Substitutions in a nanobody directed at an Hpt domain-containing protein

Target, an Hpt domain-containing protein from Hyphomicrobiales: MNDVPEVSTAEVAGEETFQARMTELRRRFVERTRRDADLVRTFTSRLERGEPLAGDLLRDLARTAHGLSGAAGVFGFEAISEAAHRLERRVRRLDGDVGDPRPMLATLEAELEALWARADLV

Starting nanobody (VHH): DVQLQESGGGSVQAGGSLTLSCTASGLISSIYRMGWYRQAPGKERELIATITRAGTIIYKDSVQGRFIITRDNTGDNTKSTVTLQMNRLKPEDTAVYYCNTKDYSTGGETWGQGTRVTVSS

The two are predicted to dock like this:
Amino acid sequence: MNDVPEVSTAEVAGEETFQARMTELRRRFVERTRRDADLVRTFTSRLERGEPLAGDLLRDLARTAHGLSGAAGVFGFEAISEAAHRLERRVRRLDGDVGDPRPMLATLEAELEALWARADLV
Amino acid sequence: DVQLQESGGGSVQAGGSLTLSCTASGLISSIYRMGWYRQAPGKERELIATITRAGTIIYKDSVQGRFIITRDNTGDNTKSTVTLQMNRLKPEDTAVYYCNTKDYSTGGETWGQGTRVTVSS
């Protein structure tokens, strides 16, 4: 008798602890995306000014987009994951022709802003 | 630094309408959303309406369909103006309304001075 009621009580407490952990992990993901956005915005700003894209910046953007695509997929943010994936593939083109990444950057920025605005509403 | 200039507000009878305006200026390039919170006496401040740089609009359920947030897409990059049209006002909407901006780079917020809205029955 004690095991069943206490296991039930522990199960409820464990479920609440698990939900609290998932909420914290999601919060940390959202916060990380804000730093990812700094790099994305830097890239967008240089393109708007017609400035050349440095190899270090392209590598940093590719790494950031790769990580963002994976993490967003884990948390079920499919639009962010897809936008980041497309940006990564563009930046990593082997022929060195990045093309015009501005539409992909704009899409990713819009999705990140929507994520933050929804998170702020809670 | 970001500076906010708020205008509008006042007193109306239930069922009436009011318009709030907020203009952000200064270092606004990394602001990703502008909007309004409100705080009624004895209650916590609550976010009621936002609009993002890309134009995504989100409302709290209690104001959905009655409040309309818009952003001025004309002008230069040194200012950003949002407007909150508040229709079919109820006594429960009585509060101080605060314009708020949020910055994705720092996570920081800038708050307006607040605009009093009173809705009498």

The site is almost wholly helical. One stretch of the target supplies Arg34, Ala37, Asp38 and Arg41. Another, from Glu109 to Val122, mixes acidic residues (Glu109, Glu113, Asp120) and Arg118 with nonpolar ones, including Ala110, Ala114, Trp116, Ala117 and Leu121. The starting binder meets the site with CDR1 (Tyr32, Arg33), CDR2 (Thr52, Arg53, Ala54, Ile58), CDR3 (Lys102, Tyr104) and framework Leu47.

All structures and changes in binding described here are computed, not measured. Residues are numbered sequentially along each chain, without an antibody numbering scheme. Substitutions are always in the binder, and each variant is built from and compared with the parent, the best design up to that point.

(1) Arg53Phe, in CDR2, is expected to give a weaker binder than the starting design. Arg53 forms a salt bridge and a backbone hydrogen bond with target Glu113, although it lies near the like charge of target Arg41. The variant cannot be placed reliably on the target. Losing the salt bridge probably costs more than relieving the repulsion gains, and the starting design remains the parent.

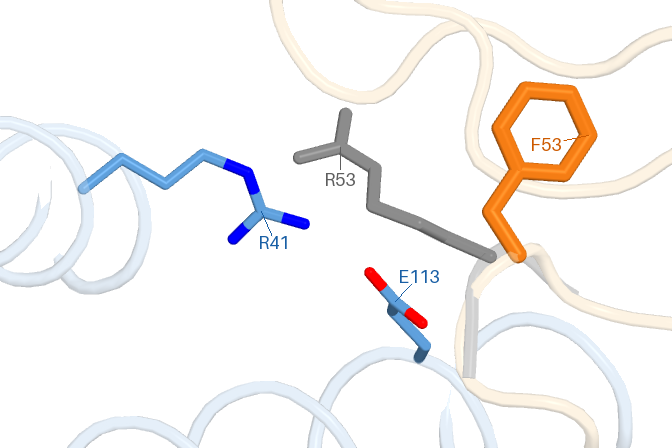
Arg53Phe beside target Arg41 and Glu113, with the old side chain in gray, the new one in orange and target residues in blue. Each close-up shows one of several predicted models, with close polar atoms joined by dashes; the description keeps to bonds found in a majority of the models.

(2) The variant combining Tyr32Arg, Thr52Tyr, Ala54Thr and Ser105Ile is expected to be a weaker binder and is set aside. In the parent, Tyr32 lies against target Glu113 and Trp116 and hydrogen bonds to Arg34 and Asp120, while binder Thr52 and Ala54 also meet Glu113. No dependable complex emerges. An arginine near target Arg34 or a bulky ring at position 52 could be unfavorable, but the effects cannot be separated.

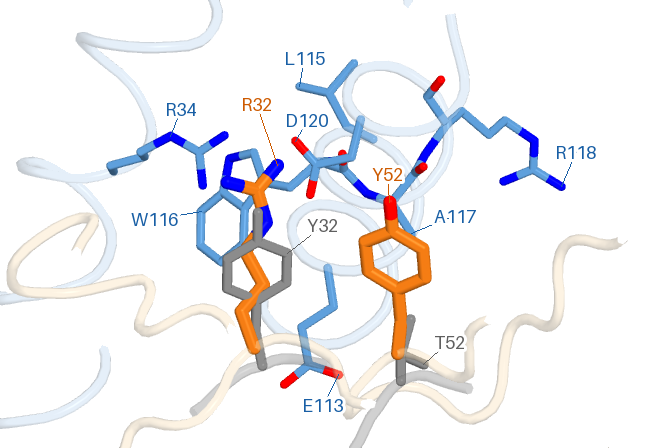
Tyr32Arg and Thr52Tyr laid onto the parent's pose, near target Arg34, Glu113, Trp116 and Asp120.

(3) With Tyr104Met in CDR3, the nanobody is expected to be a stronger binder, and this variant becomes the parent. The tyrosine rests against target Ala37, Arg41 and Trp116, whereas the flexible methionine retains only Arg41. Binder Tyr32 also loses its hydrogen bond to target Arg34. These losses do not explain the improvement.

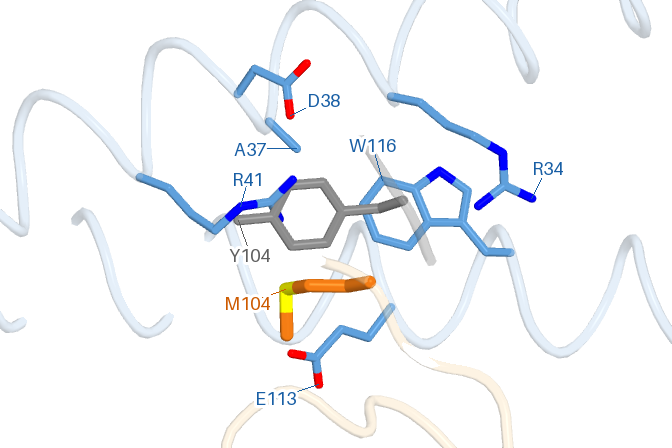
Tyr104Met among target Ala37, Arg41 and Trp116.

(4) A far weaker binder is expected from Arg53Ala, Ala54Leu, Ile58Thr and Met104Asp together, so the parent is kept. The substitutions remove the charge that pairs with target Glu113, add bulk beside Ala110, and put polar groups where nonpolar side chains meet Ala117, Arg118 and Arg41. Any of these might contribute, and the variant's position on the target is uncertain.

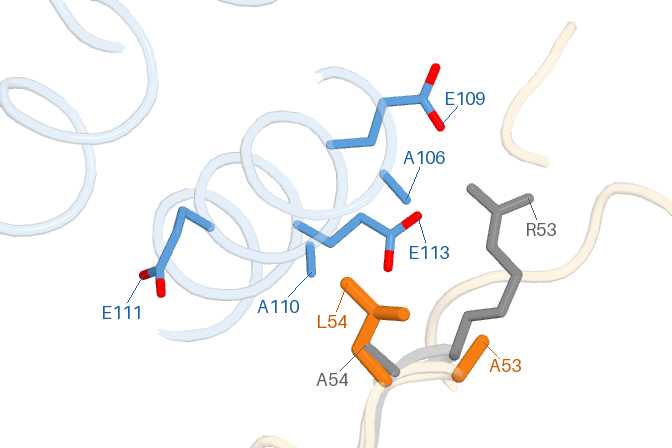
Ala54Leu and Arg53Ala laid onto the parent's pose, near target Glu109, Ala110 and Glu113.

(5) Arg33His with Ile58Glu is expected to make a much weaker binder, and neither is retained. Arg33 forms a salt bridge with target Asp120, which the shorter, mostly neutral histidine is unlikely to preserve. Ile58 covers target Ala117 and Arg118, so glutamate would bring a charge into a largely nonpolar contact. Both explanations are inferences, since no reliable arrangement is found.

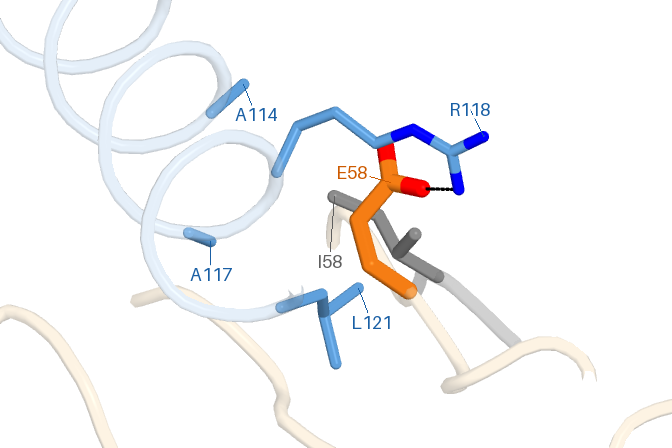
Ile58Glu facing target Ala114, Ala117, Arg118 and Leu121.

(6) The single substitution Thr52Val, in CDR2, is expected to yield a far weaker binder, and threonine stays. Thr52 sits against target Glu113, while the valine variant has no well-defined placement. Valine has nearly the same shape but carries a methyl in place of the hydroxyl. The hydroxyl may therefore suit the charged surroundings or support the loop, although it makes no modelled hydrogen bond to the target.

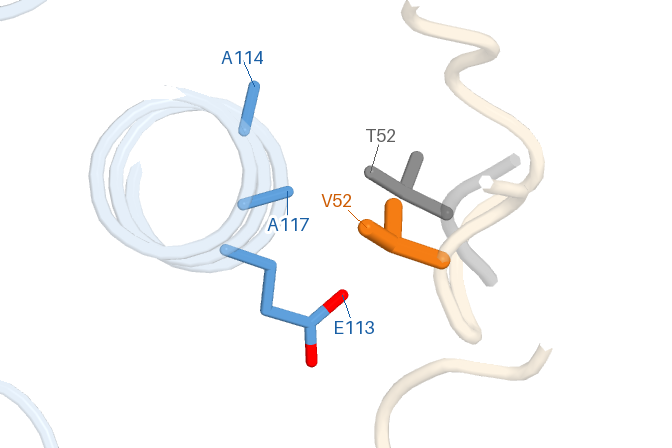
Thr52Val beside target Glu113, Ala114 and Ala117.

(7) Carrying Tyr32Glu, Thr50Ile, Ala54Ile and Met104Glu, this variant is expected to be a much weaker binder and is dropped. Tyr32 contacts target Glu113, Trp116 and Asp120, so a glutamate there could be repelled by the acidic pair. The isoleucines add bulk near target Ala117 and Ala110, and the methionine lying against target Arg41 is replaced. Without a trustworthy complex, the cause stays open.

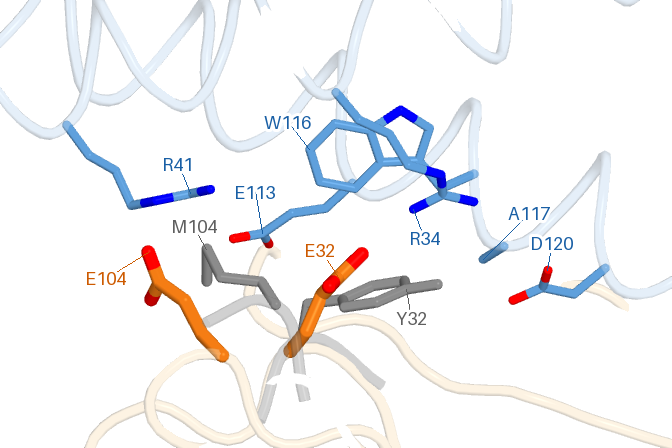
Tyr32Glu and Met104Glu laid onto the parent's pose, with target Arg41, Glu113, Trp116 and Asp120.

(8) Tyr32Leu and Ile58Leu together are expected to produce a stronger binder, which becomes the parent. Leu32 gives up the tyrosine's contacts and makes no lasting ones of its own. Leu58 keeps target Ala117 and Arg118 and extends to Leu121, whose backbone gains a hydrogen bond from binder framework Lys60. Binder Met104 leaves target Arg41. A better fit around Leu121 plausibly outweighs the losses, though neither substitution is tested alone.

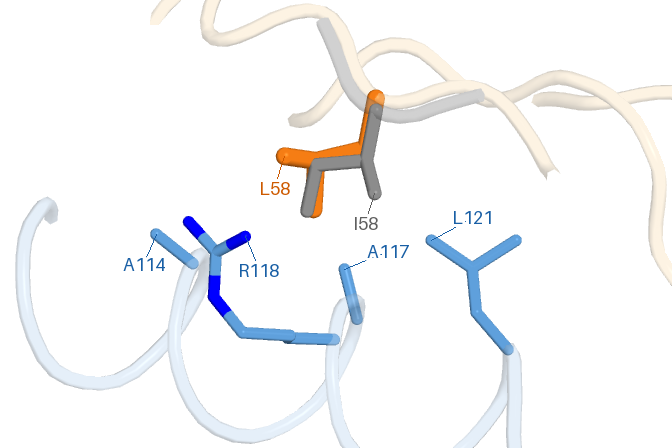
Ile58Leu with target Ala114, Ala117, Arg118 and Leu121.

(9) Met104Tyr with Thr106Ser, both in CDR3, is expected to give a binder comparable to the parent, which is retained. Met104 by now rests on target Trp116, and the tyrosine exchanges that contact for Ala37 and Arg41. Neither residue at 106 engages the target consistently, and binder Thr56 loses contact with target Ala114. The gains and losses appear to balance.

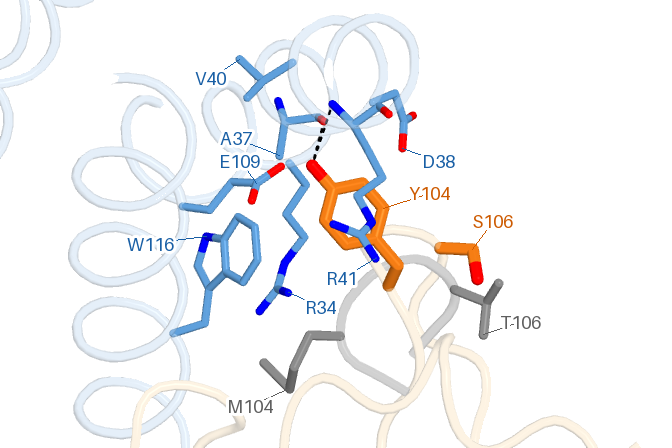
Met104Tyr and Thr106Ser near target Ala37, Asp38, Arg41 and Trp116.

(10) The combination of Ser30Trp, Thr52Ala, Leu58Tyr and Tyr59Leu is expected to be a far weaker binder and is not carried forward. In the parent, Ser30 has no persistent contact and Tyr59 only grazes target Leu121. The variant cannot be positioned with confidence. Loss of the Thr52 hydroxyl, as in variant 6, is one possible cause, and crowding of target Ala117, Arg118 and Leu121 by the ring at 58 is another.

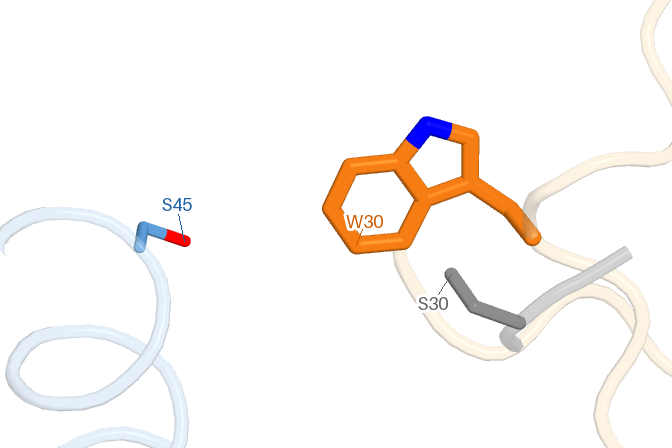
Ser30Trp laid onto the parent's pose, near target Ser45.

(11) Met104Tyr alone is expected to leave binding essentially unchanged, so the parent stands. The tyrosine keeps the methionine's contact with target Trp116 and adds hydrogen bonds to Asp120 and the backbone of Ala117. Its partners differ from those in variant 9, suggesting that the ring has no single preferred position in this background. Added hydrogen bonds need not help, because they replace bonds to water.

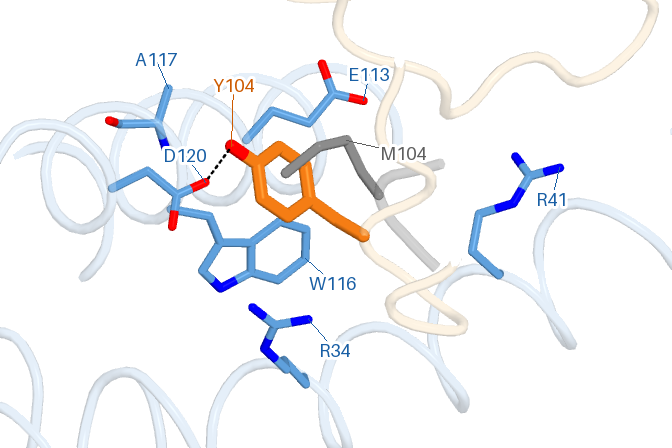
Met104Tyr with target Arg41, Trp116, Ala117 and Asp120.

(12) With Leu32Tyr, Asp103Tyr, Met104Tyr and Ser105Pro, the nanobody is expected to be a far stronger binder and becomes the parent. Tyr32 again lies against target Glu113 and Trp116. Tyr104 spans target Ala37, Arg41 and Trp116 and hydrogen bonds to Glu113. Binder Thr106 gains contact with target Arg34 and a backbone hydrogen bond to Asp38, while binder Lys102 loses its salt bridge to Asp120. Tyr103 has no stable target contact, and Pro105 trades the serine's contact with target Arg41 for a marginal one with Asp38. These two may instead shape CDR3, since proline restricts the backbone. No single substitution can be credited, and variant 11 indicates that Met104Tyr is insufficient by itself.

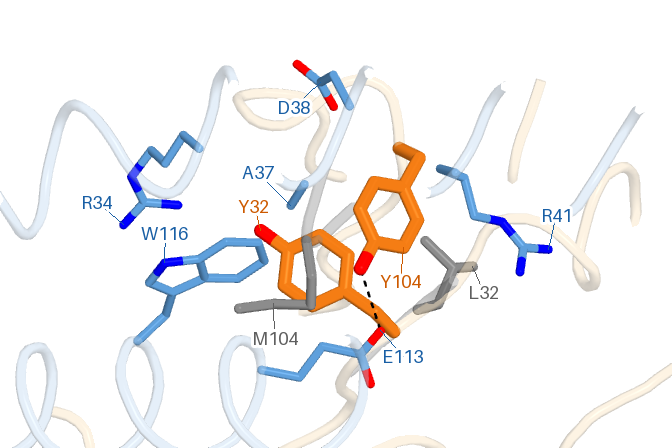
Met104Tyr and Leu32Tyr, with the old binder laid onto the new pose, near target Ala37, Arg41, Glu113 and Trp116.

(13) Tyr32Arg, Arg33Met, Leu58Ile and Tyr104Ile are together expected to make a much weaker binder, and none is kept. Arg32 forms a salt bridge with target Glu113, but Met33 cannot maintain the one with Asp120, which binder Tyr37 and Lys102 now engage. Ile104 retains only target Arg41. Ile58 touches the same residues as leucine, yet binder Lys60 releases target Leu121. The new polar contacts apparently fail to compensate.

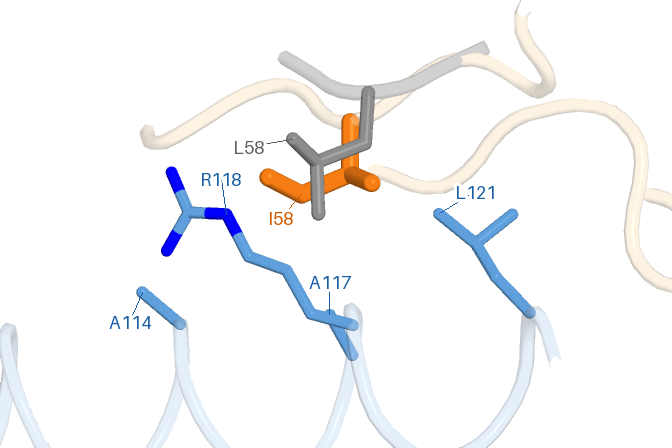
Leu58Ile facing target Ala114, Ala117, Arg118 and Leu121.

(14) Tyr32Asn, in CDR1, is expected to give a far weaker binder, so tyrosine stays. Asparagine touches and hydrogen bonds to target Glu113 but does not reach Trp116. Glu113 also loses its salt bridge with binder Arg53 and its hydrogen bond with Tyr104, although binder Lys102 regains target Asp120. The ring seems to organize this region in the present parent, a role that may depend on context, since variant 8 improves without it.

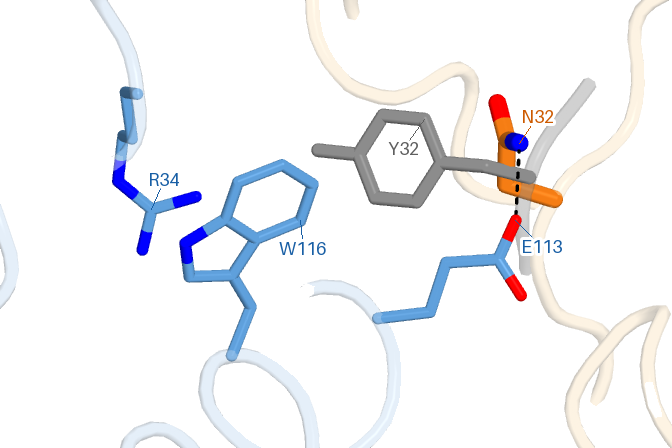
Tyr32Asn beside target Arg34, Glu113 and Trp116.

(15) The pair Leu58Asn and Pro105Ser is expected to produce a much weaker binder and is discarded. The polar Asn58 keeps target Leu121 but loses Ala117 and Arg118, while Ser105, like proline, only brushes Asp38. Binder Arg33, Lys60 and Thr106 each lose packing, although Tyr32 and Ala54 gain hydrogen bonds. Reduced nonpolar contact, a more flexible CDR3 or both could be responsible.

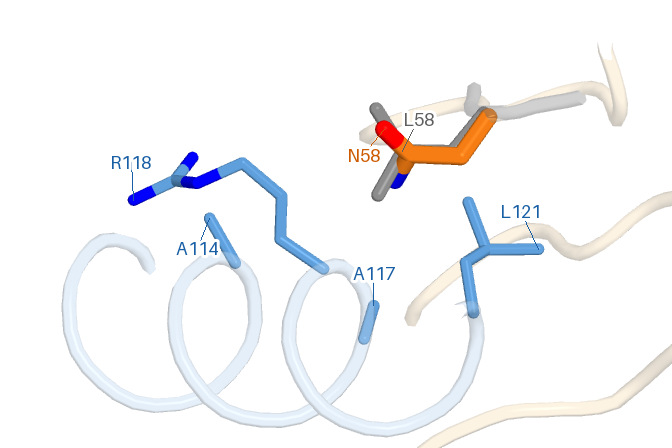
Leu58Asn with target Ala114, Ala117, Arg118 and Leu121.

(16) For Thr52Met with Ala54Ile, a weaker binder is expected, and the parent is kept. Met52 presses on target Glu113, Ala114 and Ala117, which threonine only skims, and Ile54 meets Ala110 as alanine does. Binder Thr106 gains a hydrogen bond to the backbone of target Arg34, while Lys60 loses its packing against Leu121. The contacts give no clear explanation, though larger CDR2 side chains may shift the fit.

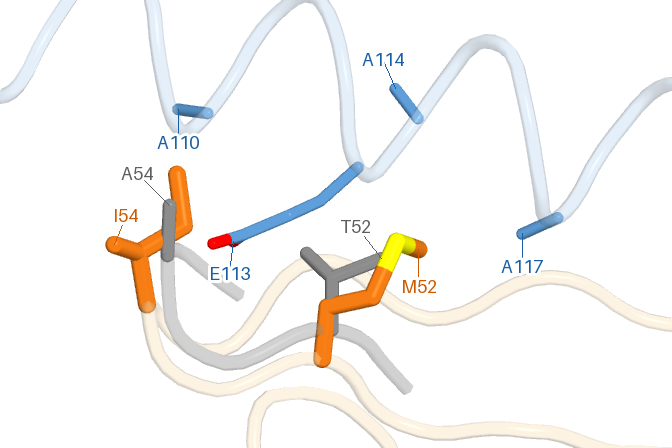
Thr52Met and Ala54Ile beside target Ala110, Glu113, Ala114 and Ala117.

The best design overall is variant 12: DVQLQESGGGSVQAGGSLTLSCTASGLISSIYRMGWYRQAPGKERELIATITRAGTILYKDSVQGRFIITRDNTGDNTKSTVTLQMNRLKPEDTAVYYCNTKYYPTGGETWGQGTRVTVSS

It is expected to be a far stronger binder than the starting nanobody, and its interface is predicted with confidence. Because positions 32 and 104 return to tyrosine, its net substitutions are Ile58Leu, Asp103Tyr and Ser105Pro.

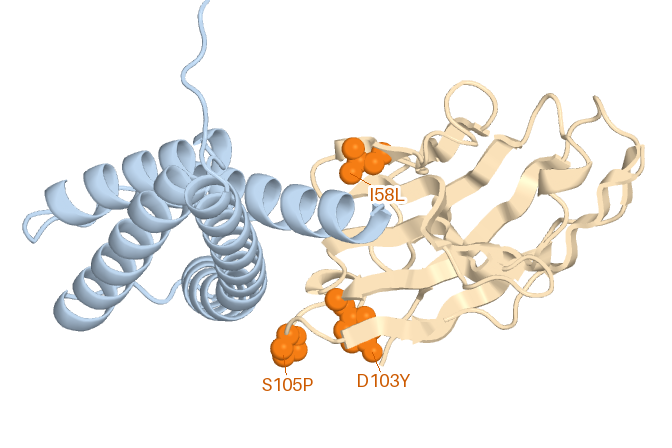
The final complex, with the target in pale blue, the binder in pale orange and side chains that differ from the start as orange spheres.

Against this target, the predictions favor tyrosines at binder positions 32 and 104, sharing target Trp116 and Glu113, together with a CDR3 that contains Tyr103 and Pro105. In that setting, binder Thr106 reaches target Arg34, Asp38 and Trp116. They favor arginines opposite the target's acidic residues, with Arg33 paired to Asp120 and Arg53 to Glu109 and Glu113. At position 58 they favor leucine over target Ala117, Arg118 and Leu121, with framework Leu47 and Lys60 also meeting Leu121. Positions 52 and 54 fare best as threonine and alanine.

The clearest changes to avoid, each predicted to weaken binding alone, are Arg53Phe, Thr52Val and Tyr32Asn. Combined substitutions also argue, less directly, against charge at 32, loss of Arg33, added bulk at 52 or 54, polar or aromatic residues at 58, and acidic residues at 104.